# Mutating a minibinder against an ArnR1-like winged helix protein

The target was an ArnR1-like winged helix-turn-helix domain-containing protein from Acidobacteriota.

Target sequence: MSEMRERVLAMFNEWGKEALDLHELFEAGGNDPRARTEVFDTVEQLVKEGLLEERGNDFYALTTKGKRLIK

Starting binder: HLSKKELEKKAEKIIKKVRKKLPKLPKTEKGEEEKVAAKKIAMFVKEAFYTGEEPYVEFLKELYDEFKEKFPDSPVADKLEELVDLVEEAFQ

In silico complex, binder last:
Amino acid sequence: MSEMRERVLAMFNEWGKEALDLHELFEAGGNDPRARTEVFDTVEQLVKEGLLEERGNDFYALTTKGKRLIK
Amino acid sequence: HLSKKELEKKAEKIIKKVRKKLPKLPKTEKGEEEKVAAKKIAMFVKEAFYTGEEPYVEFLKELYDEFKEKFPDSPVADKLEELVDLVEEAFQ
Repeated sequence: MSEMRERVLAMFNEWGKEALDLHELFEAGGNDPRARTEVFDTVEQLVKEGLLEERGNDFYALTTKGKRLIK
Repeated sequence: HLSKKELEKKAEKIIKKVRKKLPKLPKTEKGEEEKVAAKKIAMFVKEAFYTGEEPYVEFLKELYDEFKEKFPDSPVADKLEELVDLVEEAFQ
């Protein structure tokens, strides 16, 4: 369970959005491409777990399961 | 001789071709790793053009080198190399 996982999920509450695009999600990693690769890996794992779903134009939305985790 | 905007448009066309091939990769754990790795390179190519930040050039070269080492016979390797070359050209 990584700290990045918690940060990515929390961004949906912090930004007040049901869906975030990839550029917005990369803000969790700051300006460092290597930290942004951790964001990418985390987002892909959350999709695999069914907590996020990928939408067109590189948007990611919380699923019902994901919403339950962040209250 | 292509402008940054023309290079970006060319990259977007290549990304679409890569994305069409990804579902056709083997449905094994290694094939899934290949799909995710190729997707990562394509997304960071888009991010490089989006941000205009030069550090992505070296980062993408590293990602491609790792991809080629792990998946030397990948049907998308040539297209991924072309994408990295386009980013490098855009920021030289």

All structures and binding outcomes here were computed predictions, not measurements.

## Step 1

The first mutations to the binder were lysine 39 to arginine, glutamate 47 to glutamine and tyrosine 50 to glycine. Lys39 had lain against target Phe40 and paired with Glu44 and Glu54, Glu47 had contacted target His23, Phe26 and Arg36, and Tyr50 had covered His23. Relative to the parent (the best design so far), predicted affinity was lowered. Arg39 kept both salt bridges but left Phe40, Gln47 reduced the Arg36 salt bridge to a hydrogen bond, and Gly50 lost His23. Any of these losses could have contributed.

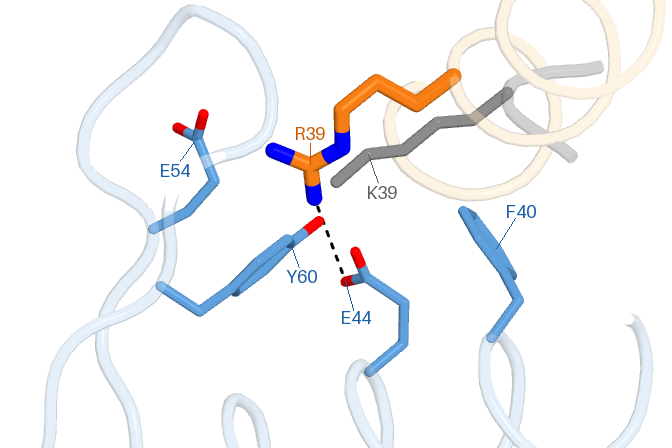
Lysine 39 to arginine near target Phe40, Glu44 and Glu54, with the old side chain gray, the new one orange and target residues blue. Only one of the repeated predictions is pictured each time, with dashes for its possible hydrogen bonds; the text counts only contacts that most of the models share.

## Step 2

Lysine 39 to aspartate was paired with phenylalanine 59 to proline. Lys39 had bridged two target glutamates, and Phe59, on binder helix 3, had rested on target Pro33, Arg34 and Thr37. Modelled binding was severely impaired, and no reliable complex emerged. Aspartate may have repelled the glutamates, and proline may have disrupted the helix.

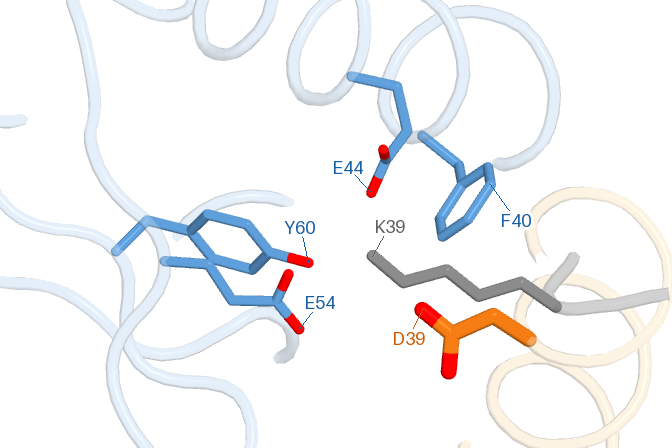
Lysine 39 to aspartate near target Phe40, Glu44 and Glu54.

## Step 3

This variant carried lysine 40 to glutamate, glutamate 47 to alanine and phenylalanine 59 to tyrosine. Lys40 had contacted target Thr37, Phe40 and Asp41, Glu47 had paired with target Arg36, and Phe59 had covered target Pro33. It was predicted to engage the target far less strongly than the parent, and its placement was uncertain. Plausibly, an acid facing Asp41 compounded the loss of Arg36's partner.

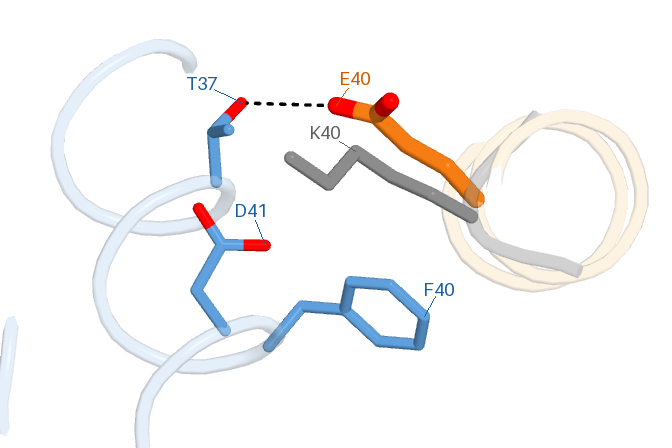
Lysine 40 to glutamate near target Thr37, Phe40 and Asp41.

## Step 4

Arginine 19 to lysine changed a salt-bridge partner of target Asp58, while tyrosine 56 to lysine replaced a ring that had touched target Pro33 and hydrogen-bonded to Arg36. The pair was predicted to weaken binding. Lys19 only grazed Asp58, Lys56 retained just Pro33, and binder Phe59 and Glu62 lost target Arg34. A positive charge near two target arginines may have pushed helix 3 away.

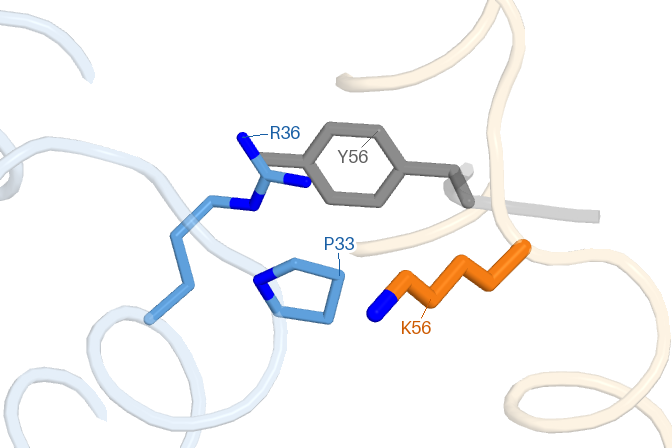
Tyrosine 56 to lysine near target Pro33 and Arg36.

## Step 5

The binder was changed by phenylalanine 44 to methionine and glutamate 53 to glutamine. Phe44 had sat against target Phe26, Arg36 and Thr37, while Glu53, in a loop, had brushed target Asn31. Predicted binding was enhanced, and this became the parent. Met44 kept all three contacts and added Pro33, while Gln53 stayed peripheral. Binder Arg19 gained target Glu54, though Tyr56 lost its hydrogen bond. Flexible methionine may have fitted better, but the mutations were not separated.

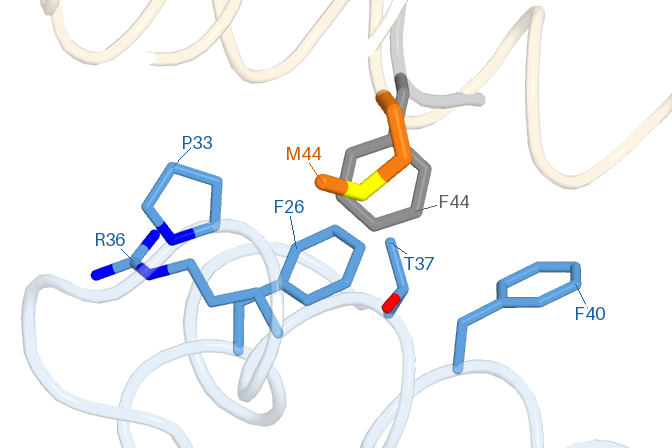
Phenylalanine 44 to methionine among target Phe26, Pro33, Arg36 and Thr37.

## Step 6

Next came lysine 39 to valine and glutamate 62 to glutamine. Lys39 had reached target Phe40, Glu44, Glu54 and Tyr60, and Glu62 had paired with target Arg34. Predicted affinity fell far below the parent's. Val39 kept only Phe40, Gln62 offered Arg34 just a hydrogen bond, and binder Arg19 lost Glu54. The missing charge pairs probably explained the drop.

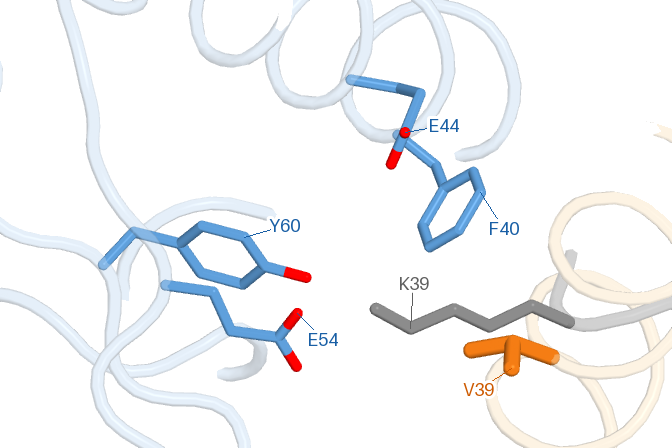
Lysine 39 to valine near target Phe40, Glu44, Glu54 and Tyr60.

## Step 7

Phenylalanine 59 to leucine alone replaced the ring lying on target Pro33, Arg34 and Thr37. The model indicated improved binding, and the mutation was carried forward. Leu59 touched the same three residues and binder Met44 lost Pro33, so the contacts did not explain the gain. A smaller hydrophobic group may have settled more easily against this target helix.

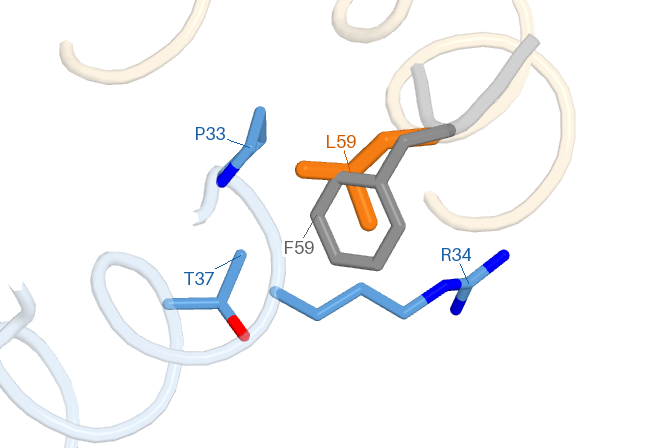
Phenylalanine 59 to leucine against target Pro33, Arg34 and Thr37.

## Step 8

This step combined glutamate 47 to alanine, leucine 59 to aspartate and leucine 63 to valine. Glu47 had held target His23 and Arg36, Leu59 had covered target Pro33, Arg34 and Thr37, and Leu63 had skimmed Thr37. The variant was expected to bind far less strongly than the parent and had no dependable docked position. Removing polar bonds while putting charge into a hydrophobic contact was a likely cause.

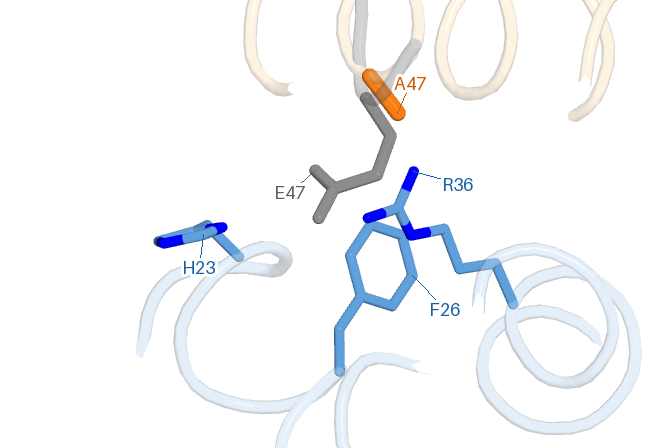
Glutamate 47 to alanine near target His23, Phe26 and Arg36.

## Step 9

The mutations were lysine 39 to arginine, tyrosine 50 to lysine and leucine 59 to glutamine. The old residues had rested on target Phe40, His23 and the Pro33 patch, respectively. Together they were predicted to weaken binding greatly. Arg39 traded Phe40 and Glu44 for Asp58, Lys50 stayed on His23, and Gln59 kept only Thr37. Binder Glu47 and Glu62 lost their salt bridges, suggesting that the interface had shifted.

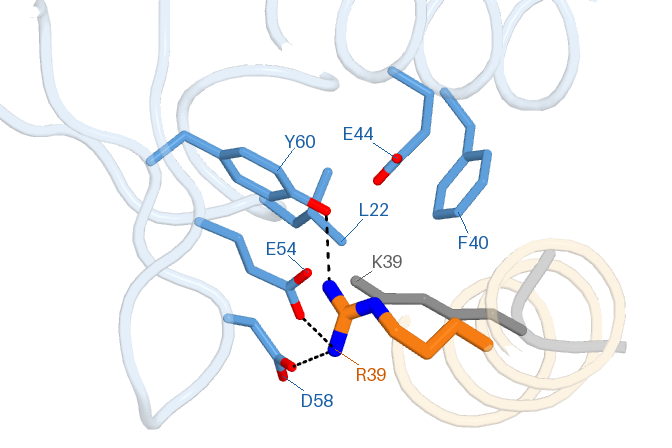
Lysine 39 to arginine near target Phe40, Glu44, Glu54 and Asp58.

## Step 10

Binder helix 2 received valine 36 to histidine, methionine 43 to alanine and tyrosine 50 to isoleucine. Val36 had touched target Glu44, Met43 target Leu22 and Phe40, and Tyr50 target His23. Binding was enhanced in the model, and all three entered the parent. His36 lay against Phe40, Asp41 and Glu44 and hydrogen-bonded to Asp41. Ala43 kept Phe40, Ile50 kept His23, and binder Tyr56 again bonded to target Arg36. Histidine's wider reach may have helped, though no mutation was isolated.

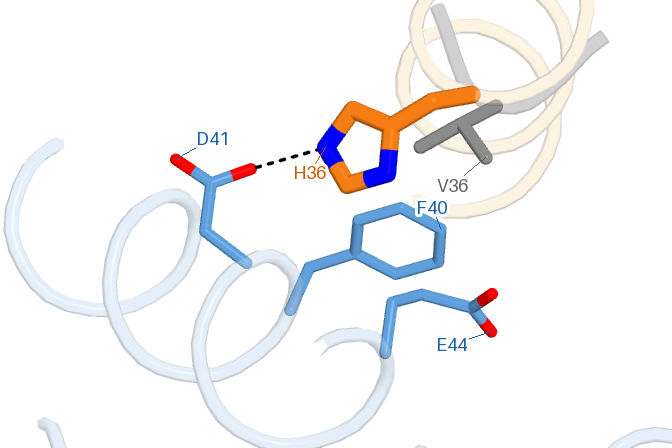
Valine 36 to histidine beside target Phe40, Asp41 and Glu44.

## Step 11

Arginine 19 to phenylalanine and glutamate 47 to alanine replaced the partners of target Asp58 and Arg36, respectively. Against the new parent, computed affinity was lowered. Phe19 made no lasting contact, Ala47 scarcely reached target Phe26, and binder Tyr56 lost its hydrogen bond. Neither nonpolar replacement could supply the lost charge, which probably mattered.

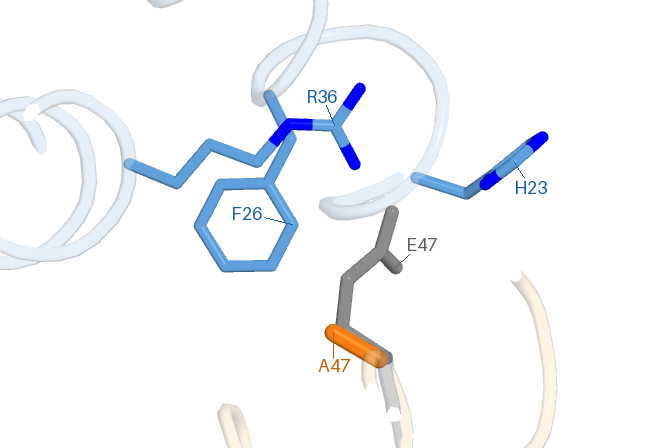
Glutamate 47 to alanine near target His23, Phe26 and Arg36.

## Step 12

Arginine 19 to lysine and lysine 40 to arginine altered the residues paired with target Asp58 and Asp41. Modelled binding was essentially unaltered, and the parent stayed. Both salt bridges survived and Arg40 still lay on target Thr37 and Phe40, although binder Tyr56 lost its hydrogen bond. Either long, positive side chain appeared to serve at these positions.

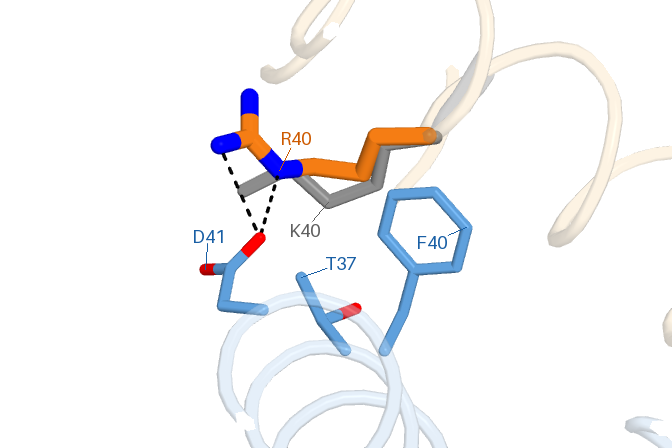
Lysine 40 to arginine near target Thr37, Phe40 and Asp41.

## Step 13

This variant had arginine 19 to lysine, alanine 43 to isoleucine and methionine 44 to isoleucine. Arg19 had paired with target Asp58, Ala43 had touched target Phe40, and Met44 had spanned target Phe26, Arg36 and Thr37. Its predicted binding was weaker than the parent's. Lys19 kept its salt bridge and Ile43 added Leu22, Phe26 and Asp58, but Ile44 retained only Thr37. Extra contacts at 43 apparently could not offset crowding or the shorter reach at 44.

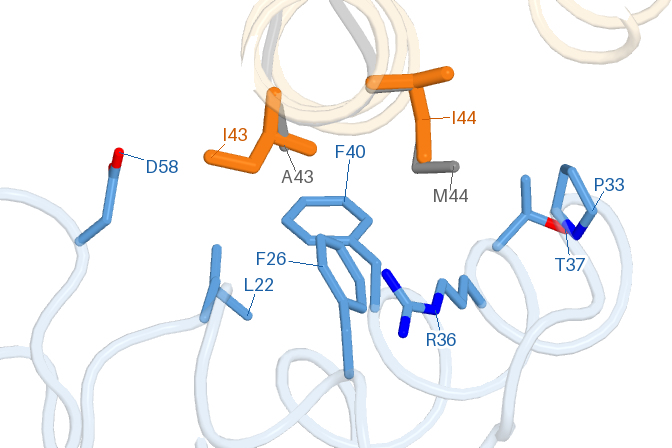
Alanine 43 and methionine 44, each to isoleucine, near target Leu22, Phe26, Thr37 and Phe40.

## Step 14

Isoleucine 50 to glutamine, tyrosine 56 to glutamate and leucine 59 to isoleucine came together. Ile50 had covered target His23, Tyr56 target Pro33 and Arg36, and Leu59 target Pro33, Arg34 and Thr37. The set was predicted to weaken binding. Gln50 hardly met His23, and Ile59 lost Thr37. Glu56 formed a salt bridge with Arg36 while binder Glu47 lost its own, so the new pair seemingly just displaced the old one.

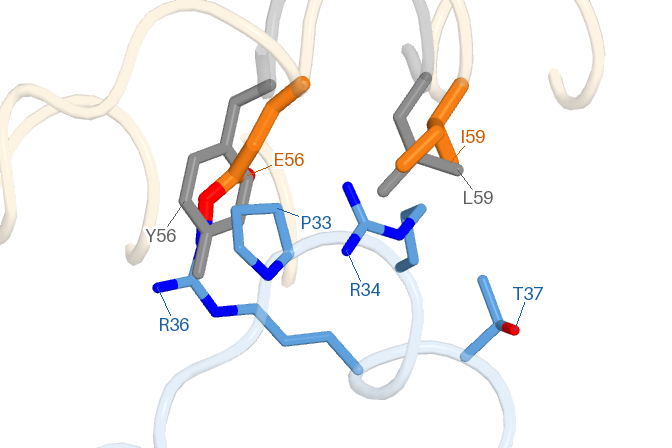
Leucine 59 to isoleucine and tyrosine 56 to glutamate near target Pro33, Arg34, Arg36 and Thr37.

## Step 15

The sole mutation was lysine 40 to valine, at a residue that had lain across target Thr37 and Phe40 and paired with Asp41. A large impairment followed in the model. Val40 kept both packing contacts but lost the salt bridge, and binder Tyr56 lost its hydrogen bond. That bond had also vanished in step 12 without evident cost, pointing to the missing charge as the main cause.

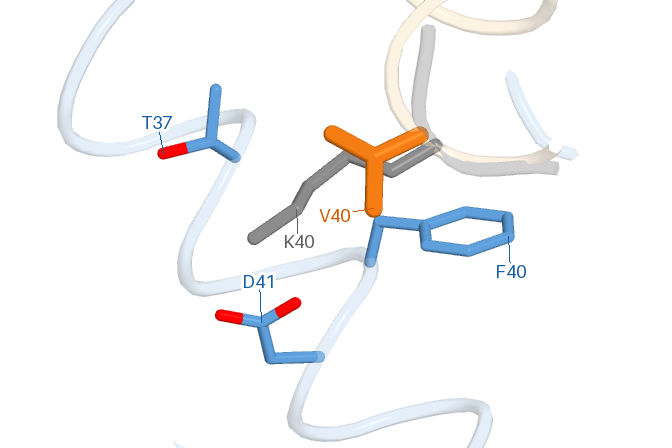
Lysine 40 to valine near target Thr37, Phe40 and Asp41.

## Step 16

Isoleucine 50 to leucine reshaped the side chain resting on target His23. Predicted affinity was neither clearly raised nor lowered, and isoleucine was retained. Leu50 made the same contact, suggesting that this site tolerated either branching pattern.

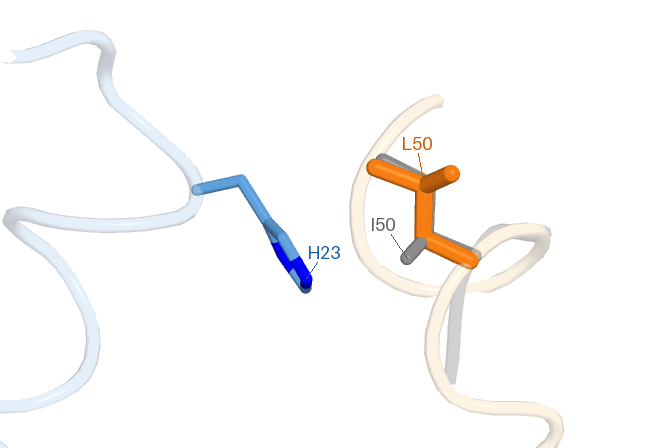
Isoleucine 50 to leucine against target His23.

## Step 17

Glutamate 47 to aspartate shortened the acid contacting target His23, Phe26 and Arg36. The calculation indicated impaired binding. Asp47 kept all these interactions, while binder Tyr56 lost its hydrogen bond and Lys46 and Gln53 gained contacts. The contacts gave no clear explanation, though the shorter reach may have strained the fit.

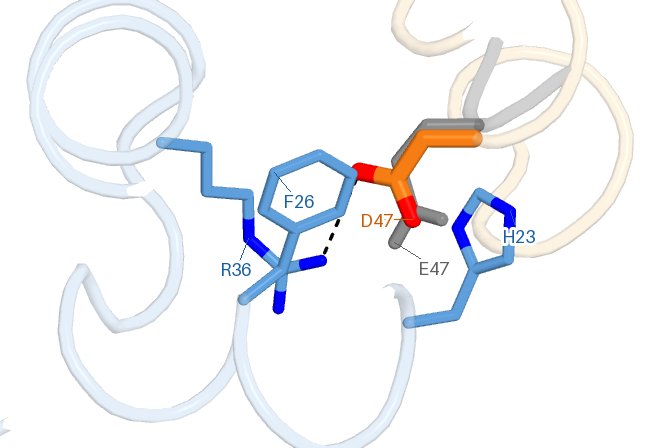
Glutamate 47 to aspartate near target His23, Phe26 and Arg36.

## Step 18

Glutamate 82 to glutamine changed a residue on binder helix 4 that had no stable target contact. The variant was predicted to engage about as strongly as the parent, which was kept. Gln82 also stayed clear of the target, so this charge probably mattered little.

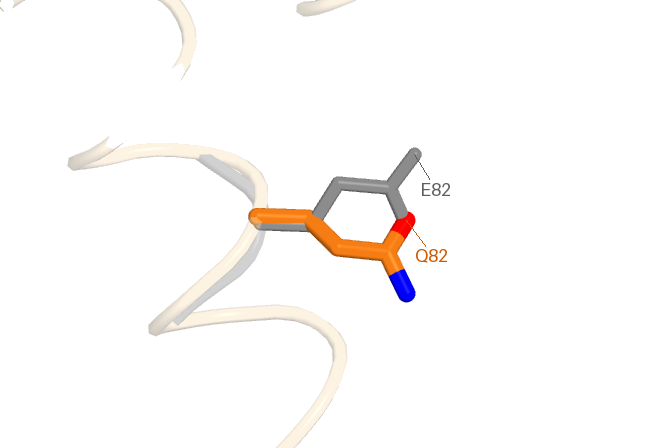
Glutamate 82 to glutamine, with no target residue close enough to show.

## Step 19

The mutations were arginine 19 to serine, lysine 40 to arginine and leucine 59 to lysine. Arg19 and Lys40 had paired with target Asp58 and Asp41, and Leu59 had covered target Pro33, Arg34 and Thr37. They were predicted to weaken binding. Arg40 held Asp41, but Ser19 lost Asp58, Lys59 kept only Thr37, and binder Glu47 and Glu62 lost their salt bridges. Since Arg40 had been tolerated in step 12, the other two mutations were likelier causes.

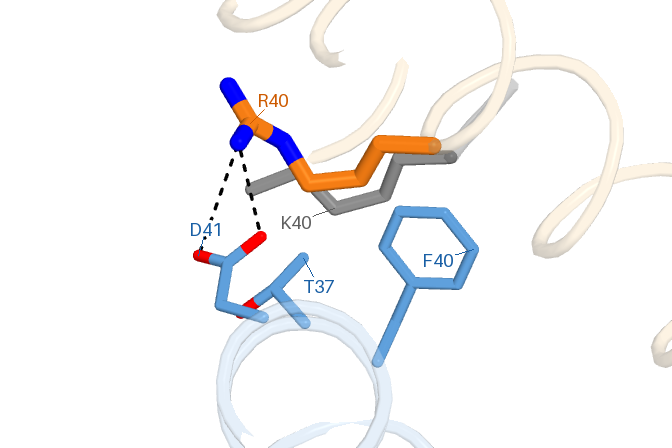
Lysine 40 to arginine near target Thr37, Phe40 and Asp41.

## The best design and what the target favored

The best design came from step 10 and carried His36, Ala43, Met44, Ile50, Gln53 and Leu59. Its modelled interface was confident, and its predicted binding was far better than the starting binder's.

Final binder: HLSKKELEKKAEKIIKKVRKKLPKLPKTEKGEEEKHAAKKIAAMVKEAFITGQEPYVELLKELYDEFKEKFPDSPVADKLEELVDLVEEAFQ

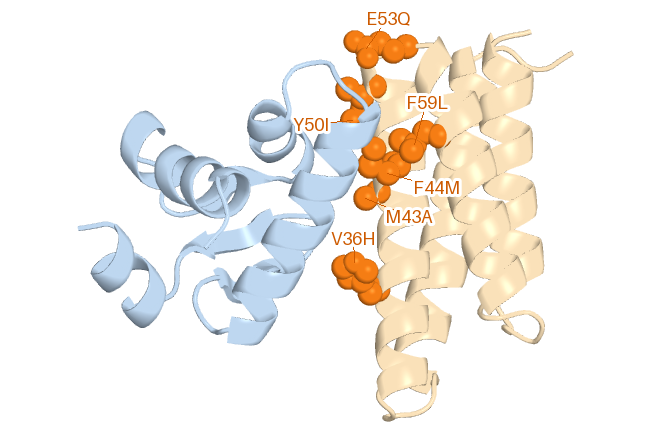
The final complex, with the target pale blue, the binder pale orange and side chains differing from the start as orange spheres.

The predictions favored complementary charges around a modestly sized hydrophobic center, mostly on binder helices 2 and 3. Facing the target's acids, they favored lysine or arginine at binder 40 for Asp41, Lys39 for Glu44 and Glu54, and a basic residue at 19, alongside Lys46, for Asp58. Facing its arginines, they favored Glu47 for Arg36 and Glu62 for Arg34.

For packing, the preferred binder residues were Met44 against target Phe26 and Thr37, Leu59 and Tyr56 over Pro33, and isoleucine or leucine at 50 on His23. His36 and Ala43 suited the area around target Phe40, although they entered only as part of a group.

The clearest mutations to avoid were those removing the positive charge at binder 40 or shortening Glu47. On the evidence of combined mutations, the predictions also disfavored replacing Lys39, putting polar or charged residues at 59, and placing isoleucine at both 43 and 44.